# Side-chain edits at the interface of a nanobody and a Nostoc DUF5678 protein

Target, a DUF5678 domain-containing protein from Nostoc (possibly a single domain of it): MGIRKYTNQLSPKLATTGYIKRARQIYERLYSELVKHYPGSFVAIEPDSGDYFLNANKALAQQEAKQKHPSRLICTFQVILKEHRQKID

Starting nanobody (VHH): QVQLQESGGGLVQAGGSLRLSCAASGRTISNDQVGWFRQAPGKEREFVTAISPDGSGTNYADSVKGRFTISRDNAKNTAYLQMNSLKPEDTAVYYCAGWYIDSGIVNVDDIYWGQGTQVTVSS

Structure prediction before any mutation:
């Protein structure tokens, strides 16, 4: 199981903020429903497929995403009020 | 808490060079990805470049390939951006950022940013 630094390093494709920016765009499209119904929960997003995995427990959302997309970057957001979120592009 | 401090910005003539530094404190960044972003007035912030923790992987936006070089010195807890052959369109506030990737996972809310340094390229 990947606890080595190389398993934690993003390949050039995976390191680009384009990948993270696409995940942010998906999150923003979901935001109004998520914040309304699931405040404080976590959403793990795989941006190439557009799949997302919601859970009150961060690790469970991430585990589900990794099980479906074991070789992909998973971007996790906490569902919080918009004025308290940091933006990333 | 981590702080990133950019330095090295300024006014430079087109065709000139600048070297930016991003010094980190409050966290050892040797296990983090580090990147540079820029934002011109009235435009979205855009990705410029990023470097892997050990320096073995780099990525560049097409607009800067061959002119800009990212590097890091983990002993000094610092990343650098060497900018050569500068053009007026490179004018922007340059920000460094860091993030940790844990087994293919990035927690986007944990990405941390510097305050930015102005680069102005005159023709």
């Amino acid at each position: 199981m990947g606890i080595r630094k190389y398993t934690n390093q993003l390949s050039p494709k995976l390191a680009t903020t384009g990948y993270i920016k696409r995940a942010r765009q998906i999150y923003e499209r979901l935001y109004s429903e998520l914040v309304k119904h699931y405040p404080g929960s976590f959403v793990a997003i795989e941006p190439d497929s557009g799949d997302y995995f919601l859970n009150a427990n961060k690790a469970l959302a991430q585990q589900e995403a990794k099980q479906k997309h074991p070789s992909r970057l998973i971007c996790t957001f906490q569902v919080i009020l918009k004025e308290h979120r940091q933006k990333i592009d | 808490q981590v702080q990133l401090q950019e330095s090295g910005g300024g006014l430079v003539q087109a065709g000139g060079s600048l070297r930016l530094s991003c010094a980190a404190s409050g966290r050892t960044i040797s296990n983090d990805q580090v990147g540079w972003f820029r934002q011109a007035p009235g435009k979205e912030r855009e990705f410029v470049t990023a470097i892997s923790p050990d320096g073995s992987g780099t990525n560049y936006a097409d607009s800067v390939k061959g002119r800009f070089t990212i590097s890091r010195d983990n002993a000094k807890n610092t990343a650098y951006l060497q900018m050569n052959s500068l053009k007026p369109e490179d004018t922007a506030v340059y920000y460094c950022a860091g993030w940790y990737i844990d087994s293919g996972i990035v927690n986007v809310d944990d990405i941390y940013w510097g305050q930015g340094t102005q680069v102005t390229v005159s023709s």

The site combines a target strand, Ile74 to Gln78, with nearby helices and loops. The binder's CDR3 runs along that strand, with Gly104, Val106 and Val108 making backbone hydrogen bonds to target Ile74 and Thr76. Binder Ser103, Ile105 and Asn107 meet the target helix bearing Gln62 and Lys66, and framework Phe47 rests on target Thr17. Numbering is sequential along each chain and follows no antibody scheme.

All structures and binding effects described here are computed predictions, not measurements. Each round edits the working design, meaning the best so far, and is compared with it.

## 1. Ile101Gln

Should Ile101Gln be made, recognition of the target is predicted to deteriorate sharply. Ile101 in CDR3 lies against target Asn8, whereas the glutamine variant cannot be placed reliably on the target. A longer, polar side chain may be a poor substitute for a compact hydrophobic one here.

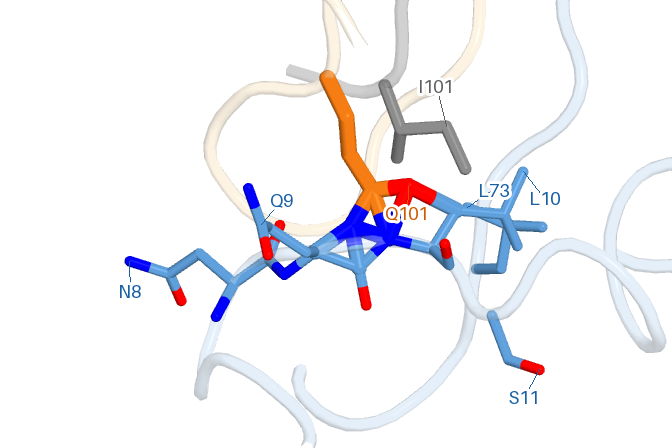
Ile101Gln near target Asn8, Leu10 and Leu73, with the old side chain in gray, the new one in orange and target residues in blue. Throughout, dashed lines are the polar contacts of just the one model drawn; the discussion ignores those that don't recur across predictions.

## 2. Gln33Glu + Ser103Asp

The short version for Gln33Glu + Ser103Asp: much better predicted binding. In CDR1, Gln33 only grazes target Ala15, while Glu33 sits against target Thr16 and hydrogen-bonds to it. In CDR3, Ser103 has a backbone hydrogen bond to target Lys66, and Asp103 forms a salt bridge with that lysine. Each new carboxylate finds a suitable partner, so either or both could account for the gain. Both edits enter the working design.

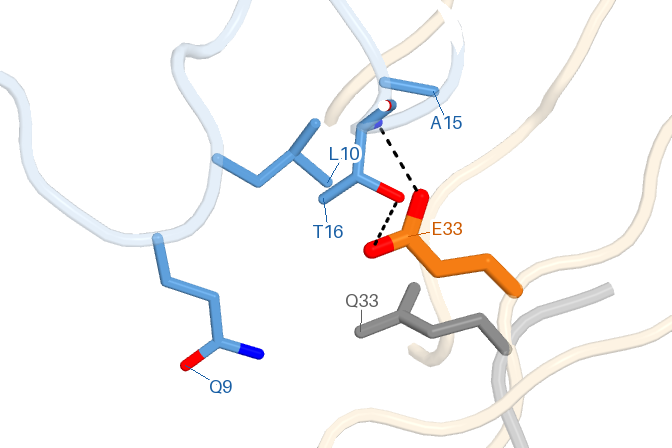
Gln33Glu beside target Ala15 and Thr16.

## 3. Ile105Pro

The verdict on Ile105Pro is greatly reduced predicted binding. Ile105 leans on target Gln62 and Lys66, and with proline no dependable complex emerges. Proline restricts the backbone and lacks an amide hydrogen, so it probably distorts the segment that pairs with the target strand.

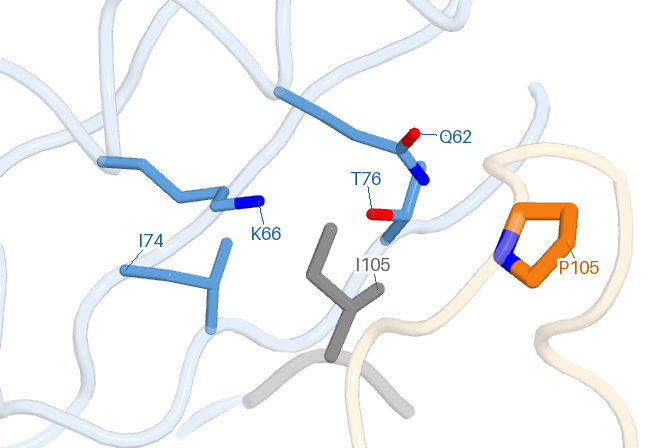
Ile105Pro overlaid on the earlier design's pose, near target Gln62, Lys66 and Ile74.

## 4. Gly104Asp + Val108Gly

With Gly104Asp + Val108Gly, recognition is expected to deteriorate markedly. Both positions keep their backbone hydrogen bonds, and Asp104 adds a salt bridge to target Lys13, but Gly108 gives up valine's contact with target Phe77. The binder shifts, and its Asn107 loses a hydrogen bond to target Gln62. Lost hydrophobic packing may outweigh the new charge pair, though the edits are not tested separately.

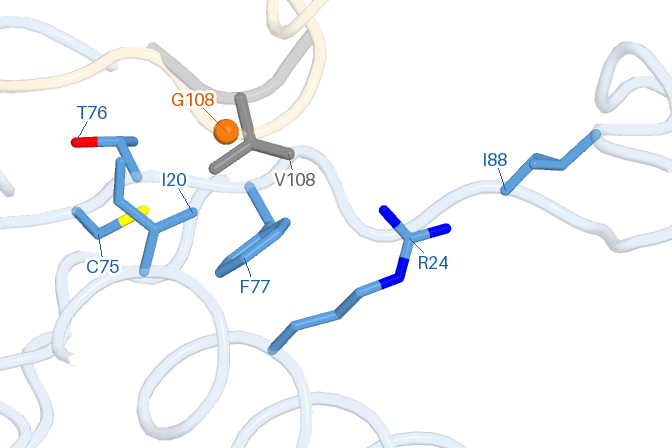
Val108Gly near target Ile20, Thr76 and Phe77.

## 5. Gly104Gln + Ile105Val + Val108Ile

In short, Gly104Gln + Ile105Val + Val108Ile is predicted to bind better. Gln104 keeps the backbone bond to target Ile74, lies against target Lys66 and Pro70, and hydrogen-bonds to the target backbone at His69, Pro70 and Arg72. Its amide, both donor and acceptor, suits an exposed loop backbone.

Val105 stays on target Gln62 and exchanges Lys66 for Ile74, while the larger Ile108 covers target Thr76 as well as Phe77. Binder Val106 and Trp113 lose some packing. The gain belongs to the three edits together, and all are carried forward.

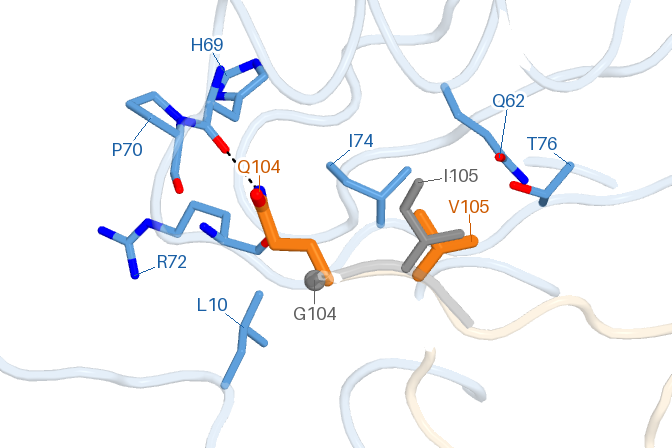
Gly104Gln and Ile105Val with target Gln62, His69, Pro70, Arg72 and Ile74.

## 6. Glu33Asp + Gln104Gly

The verdict on Glu33Asp + Gln104Gly is much weaker modelled binding. Glu33 hydrogen-bonds to both the side chain and backbone of target Thr16, which the shorter Asp33 scarcely reaches. Gly104 retains the backbone bond to target Ile74 but loses the bonds to the target's His69 to Arg72 loop. The binder moves, plausibly because two polar anchors weaken at once.

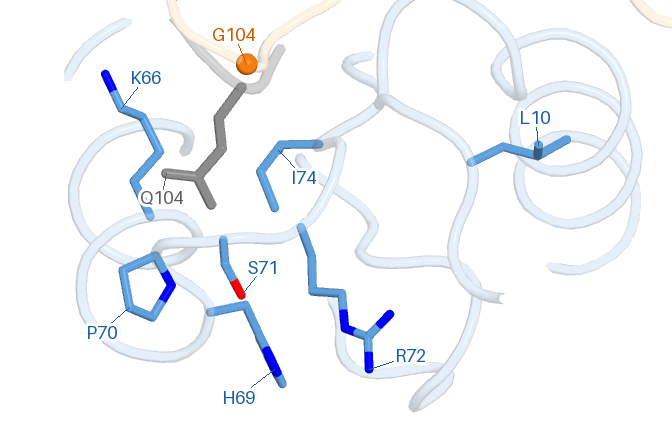
Gln104Gly beside target Lys66, His69, Pro70 and Arg72.

## 7. Gly57Pro + Asn107Val

Should Gly57Pro + Asn107Val be made, predicted recognition falls steeply. Gly57 in CDR2 only brushes target Lys13 and Ala15, while Asn107 hydrogen-bonds to target Gln62. The variant has no reliable placement. Valine's side chain cannot make that bond, and proline may strain CDR2, so either edit could be responsible.

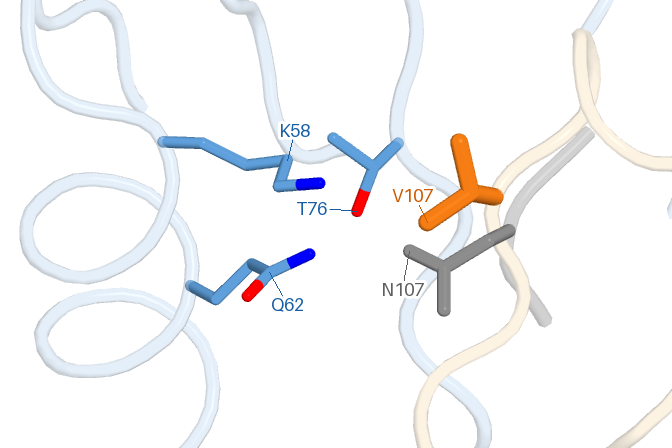
Asn107Val near target Lys58, Gln62 and Thr76.

## 8. Gly57Arg + Thr58Asp + Gln104Val

The short version for Gly57Arg + Thr58Asp + Gln104Val: binding is expected to be far worse. Binder Gly57 and Thr58 have little or no contact with the target, whereas Gln104 bonds to its loop backbone. The edited complex is too uncertain to read. Losing the glutamine amide is a plausible cause, although the new charges in CDR2 may also matter.

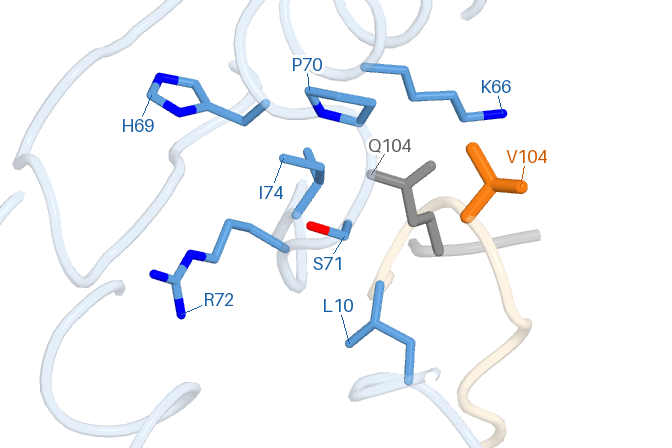
Gln104Val overlaid on the earlier design's pose, near target His69, Pro70 and Arg72.

## 9. Ile101Val

The verdict on Ile101Val is improved predicted binding. In the working design Ile101 touches target Leu73, while Val101 nestles among target Tyr6, Leu10 and Leu73. Elsewhere, binder Asp54 gains packing and a backbone hydrogen bond with target Pro12, and binder Gln104 reaches target Asn8. Taken with the glutamine of round 1, this suggests that a small hydrophobic side chain fits this patch and lets nearby loops settle. Val101 joins the working design.

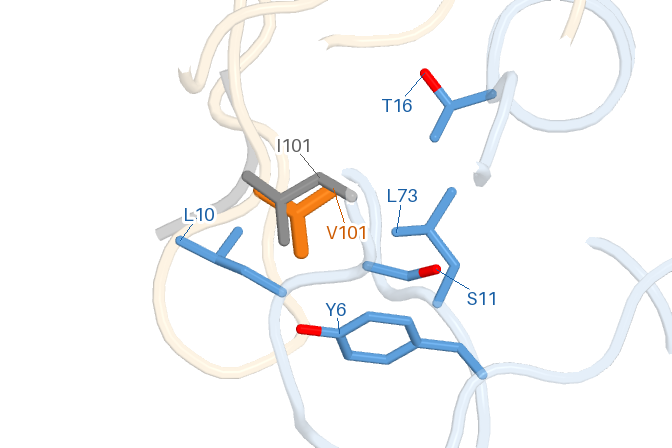
Ile101Val among target Tyr6, Leu10 and Leu73.

## 10. Asn59Ser + Trp99Tyr

With Asn59Ser + Trp99Tyr, recognition is expected to deteriorate substantially. Asn59 hydrogen-bonds to target Thr17, whereas Ser59 touches target Pro12. Trp99 bonds to target Thr16 and covers Thr17 and Ile20, but Tyr99 keeps only the Ile20 contact. The binder shifts and its Glu33 loses contacts too, suggesting that these residues jointly hold the target's two threonines.

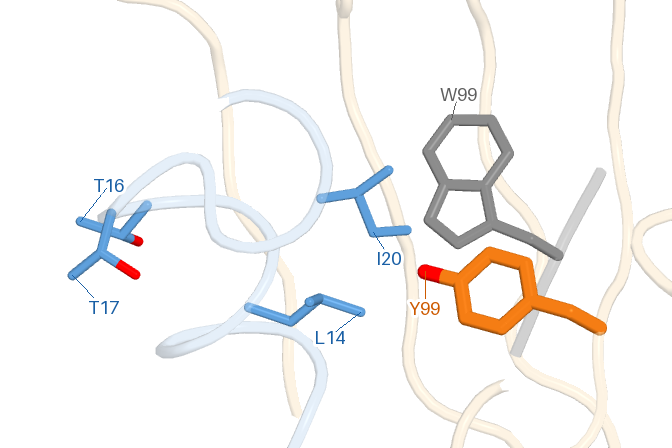
Trp99Tyr beside target Thr16, Thr17 and Ile20.

## 11. Glu33Asp + Ser56Gly

In brief, Glu33Asp + Ser56Gly is predicted to bind much worse. Asp33 keeps none of glutamate's hold on target Ala15 and Thr16, and Gly56 loses serine's faint contact with target Pro12 and Lys13. As the binder moves, its residues 52 to 54 also lose contacts there. The charge at position 33 is unchanged, so shorter reach is a likely factor, though a more flexible CDR2 could contribute.

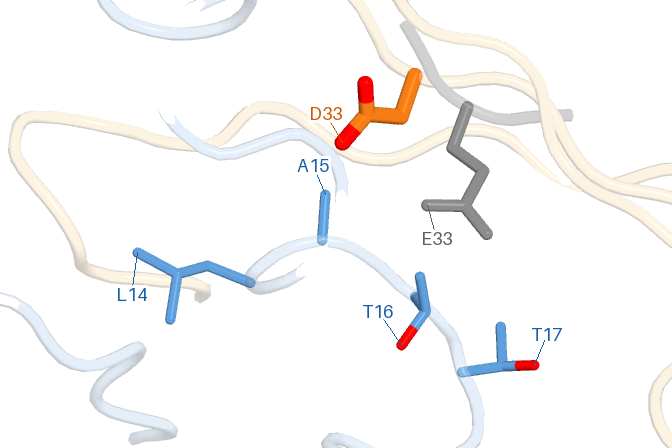
Glu33Asp near target Ala15, Thr16 and Thr17.

## 12. Val106Leu + Ile108Gln

The verdict on Val106Leu + Ile108Gln is a large loss of computed binding. Both original residues pair with the target strand and touch target Ile20, and Ile108 also covers target Cys75, Thr76 and Phe77. No trustworthy arrangement is found for the variant. Leucine may crowd this largely hydrophobic surface, and glutamine may bury an unpartnered polar group in it.

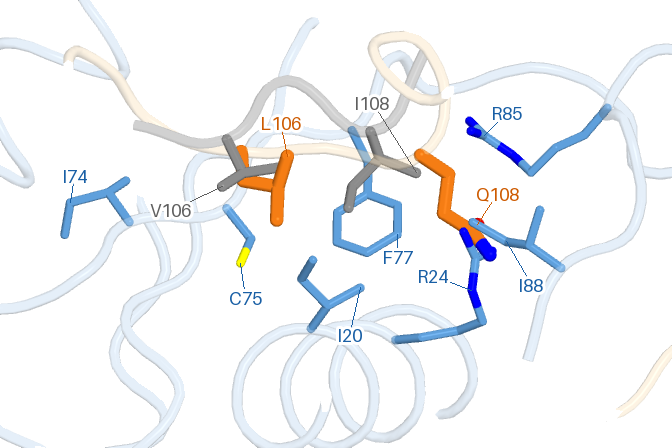
Val106Leu + Ile108Gln overlaid on the earlier design's pose, near target Ile20, Cys75 and Phe77.

## 13. Asp54Thr + Ser56Asn + Val106Met

Should Asp54Thr + Ser56Asn + Val106Met be made, recognition is predicted to suffer badly. Met106 preserves valine's contacts and adds target Cys75. However, Thr54 and Asn56 no longer engage target Pro12 and Lys13, and binder Glu33 and Asp103 each lose a hydrogen bond. The loosening of CDR2 may explain the decline, but methionine's bulk cannot be excluded.

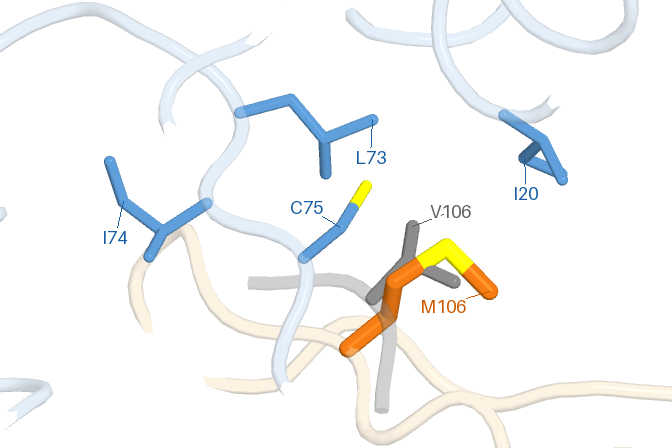
Val106Met near target Ile20, Ile74 and Cys75.

## 14. Glu33Lys + Gly57His + Ile111Lys

The short version for Glu33Lys + Gly57His + Ile111Lys: much weaker predicted binding. Of the original residues, only Glu33 is closely engaged, at target Ala15 and Thr16. The variant's position on the target is uncertain. Lysine cannot accept hydrogen bonds as glutamate does, and added positive charge may suit this lysine-rich site poorly.

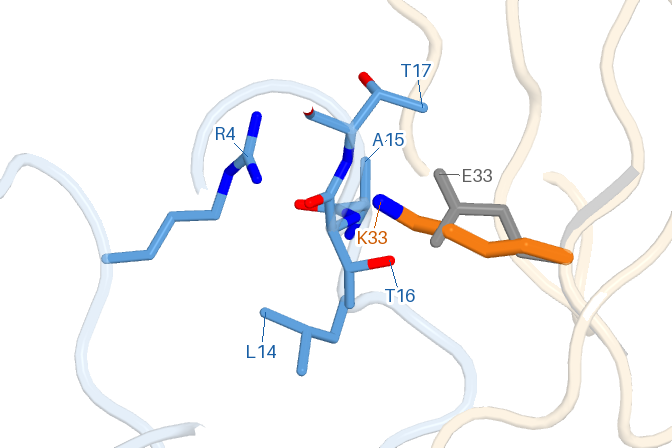
Glu33Lys overlaid on the earlier design's pose, near target Arg4, Ala15 and Thr16.

## 15. Pro53Asp + Gln104Gly + Asn107Asp

The verdict on Pro53Asp + Gln104Gly + Asn107Asp is sharply reduced predicted binding. Pro53 rests on target Pro12, while Asp53 only skims target Lys13. Gly104 loses all of glutamine's side-chain contacts, and Asp107 swaps a hydrogen bond with target Gln62 for a salt bridge with target Lys58. The binder shifts and its Asp54 disengages. Any of the three edits could contribute.

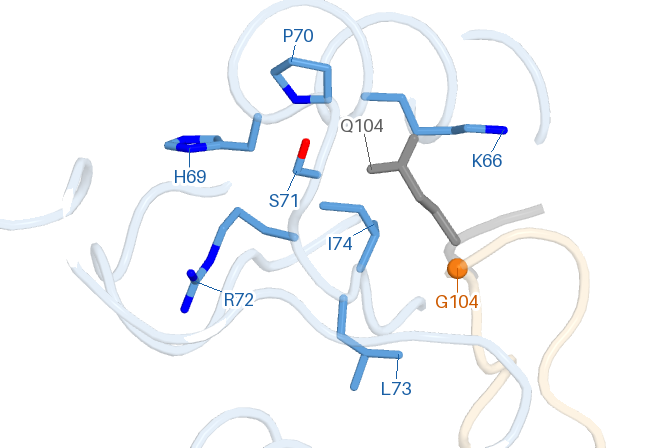
Gln104Gly with target Lys66, Pro70, Arg72 and Ile74.

## 16. Asn107Asp

With Asn107Asp alone, recognition is expected to deteriorate greatly. The bond to target Gln62 again gives way to a salt bridge with target Lys58, and binder Pro53 and Asp54 lose their hold on target Pro12. This edit therefore suffices for a large predicted loss. The new charge pair may tug CDR3 unfavorably, but the local contacts do not explain the change in CDR2.

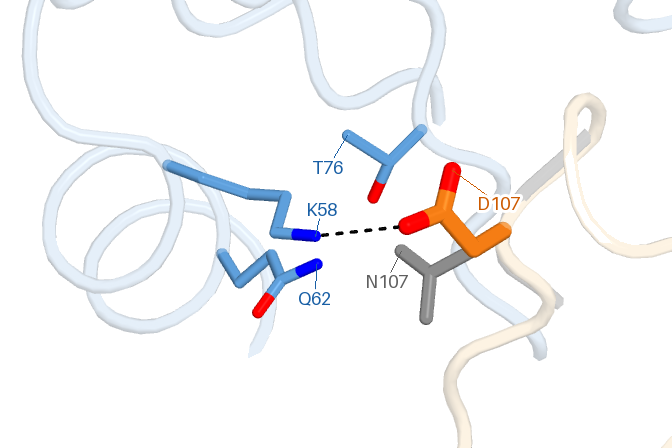
Asn107Asp beside target Lys58 and Gln62.

## 17. Glu33Ile + Val105Asp + Ile108Ala

In short, Glu33Ile + Val105Asp + Ile108Ala is predicted to bind far worse. No credible complex results, so the reasons are inferred from the old contacts. Ile33 cannot reproduce glutamate's bonds to target Thr16, Asp105 puts charge where valine meets target Gln62 and Ile74, and Ala108 is probably too small to span target Ile20 and Phe77.

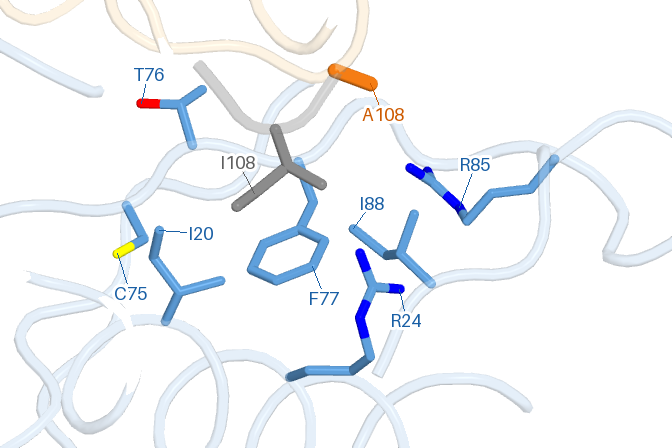
Ile108Ala overlaid on the earlier design's pose, near target Ile20, Thr76 and Phe77.

## 18. Glu33Asp + Pro53Asp

The verdict on Glu33Asp + Pro53Asp is heavily reduced modelled binding. Glu33 bonds to target Thr16 and Pro53 lies on target Pro12, whereas the variant cannot be positioned with confidence. Shortening one side chain and replacing the other's rigid, nonpolar ring with a charge may loosen CDR1 and CDR2 together.

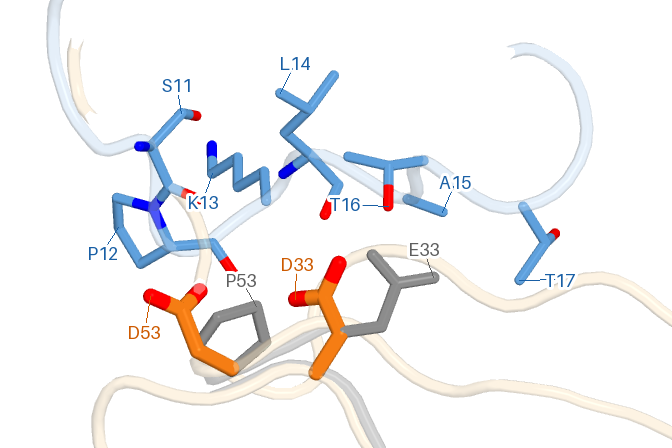
Glu33Asp + Pro53Asp overlaid on the earlier design's pose, near target Pro12, Lys13 and Thr16.

## The final design

The best design is that of round 9, carrying Gln33Glu + Ile101Val + Ser103Asp + Gly104Gln + Ile105Val + Val108Ile. Its predicted binding is far better than that of the starting nanobody, and its interface is modelled with confidence.

Final sequence: QVQLQESGGGLVQAGGSLRLSCAASGRTISNDEVGWFRQAPGKEREFVTAISPDGSGTNYADSVKGRFTISRDNAKNTAYLQMNSLKPEDTAVYYCAGWYVDDQVVNIDDIYWGQGTQVTVSS

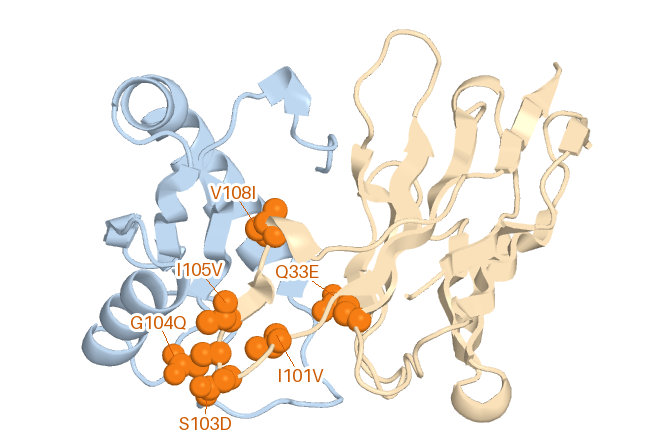
The whole final complex, with the target in pale blue, the binder in pale orange and side chains that differ from the start as orange spheres.

## What this target wants from a binder

The predictions favor a CDR3 whose backbone pairs with target Ile74 and Thr76 through binder positions 104, 106 and 108. Beta-branched hydrophobic side chains supply the packing: Val101 against target Tyr6, Leu10 and Leu73, Val105 against target Ile74, and Val106 and Ile108 over the target surface formed by Ile20 and Phe77.

Around this core, they favor polar groups of suitable length and charge. Binder Gln104 bonds to the target's His69 to Arg72 loop, neutral Asn107 to target Gln62, and acidic Asp103 and Asp109 to target Lys66 and Arg85, respectively. Binder Glu33, Asn59 and Trp99 hold target Thr16 and Thr17, while binder Ser52, Pro53 and Asp54 hold target Pro12 and Lys13.

Single edits argue against glutamine at binder position 101, proline at 105 and aspartate at 107. Combined edits argue, less directly, against shortening Glu33, removing the amide of Gln104 or making position 108 small or polar. A new salt bridge is not favored when it comes at the cost of established packing and hydrogen bonds.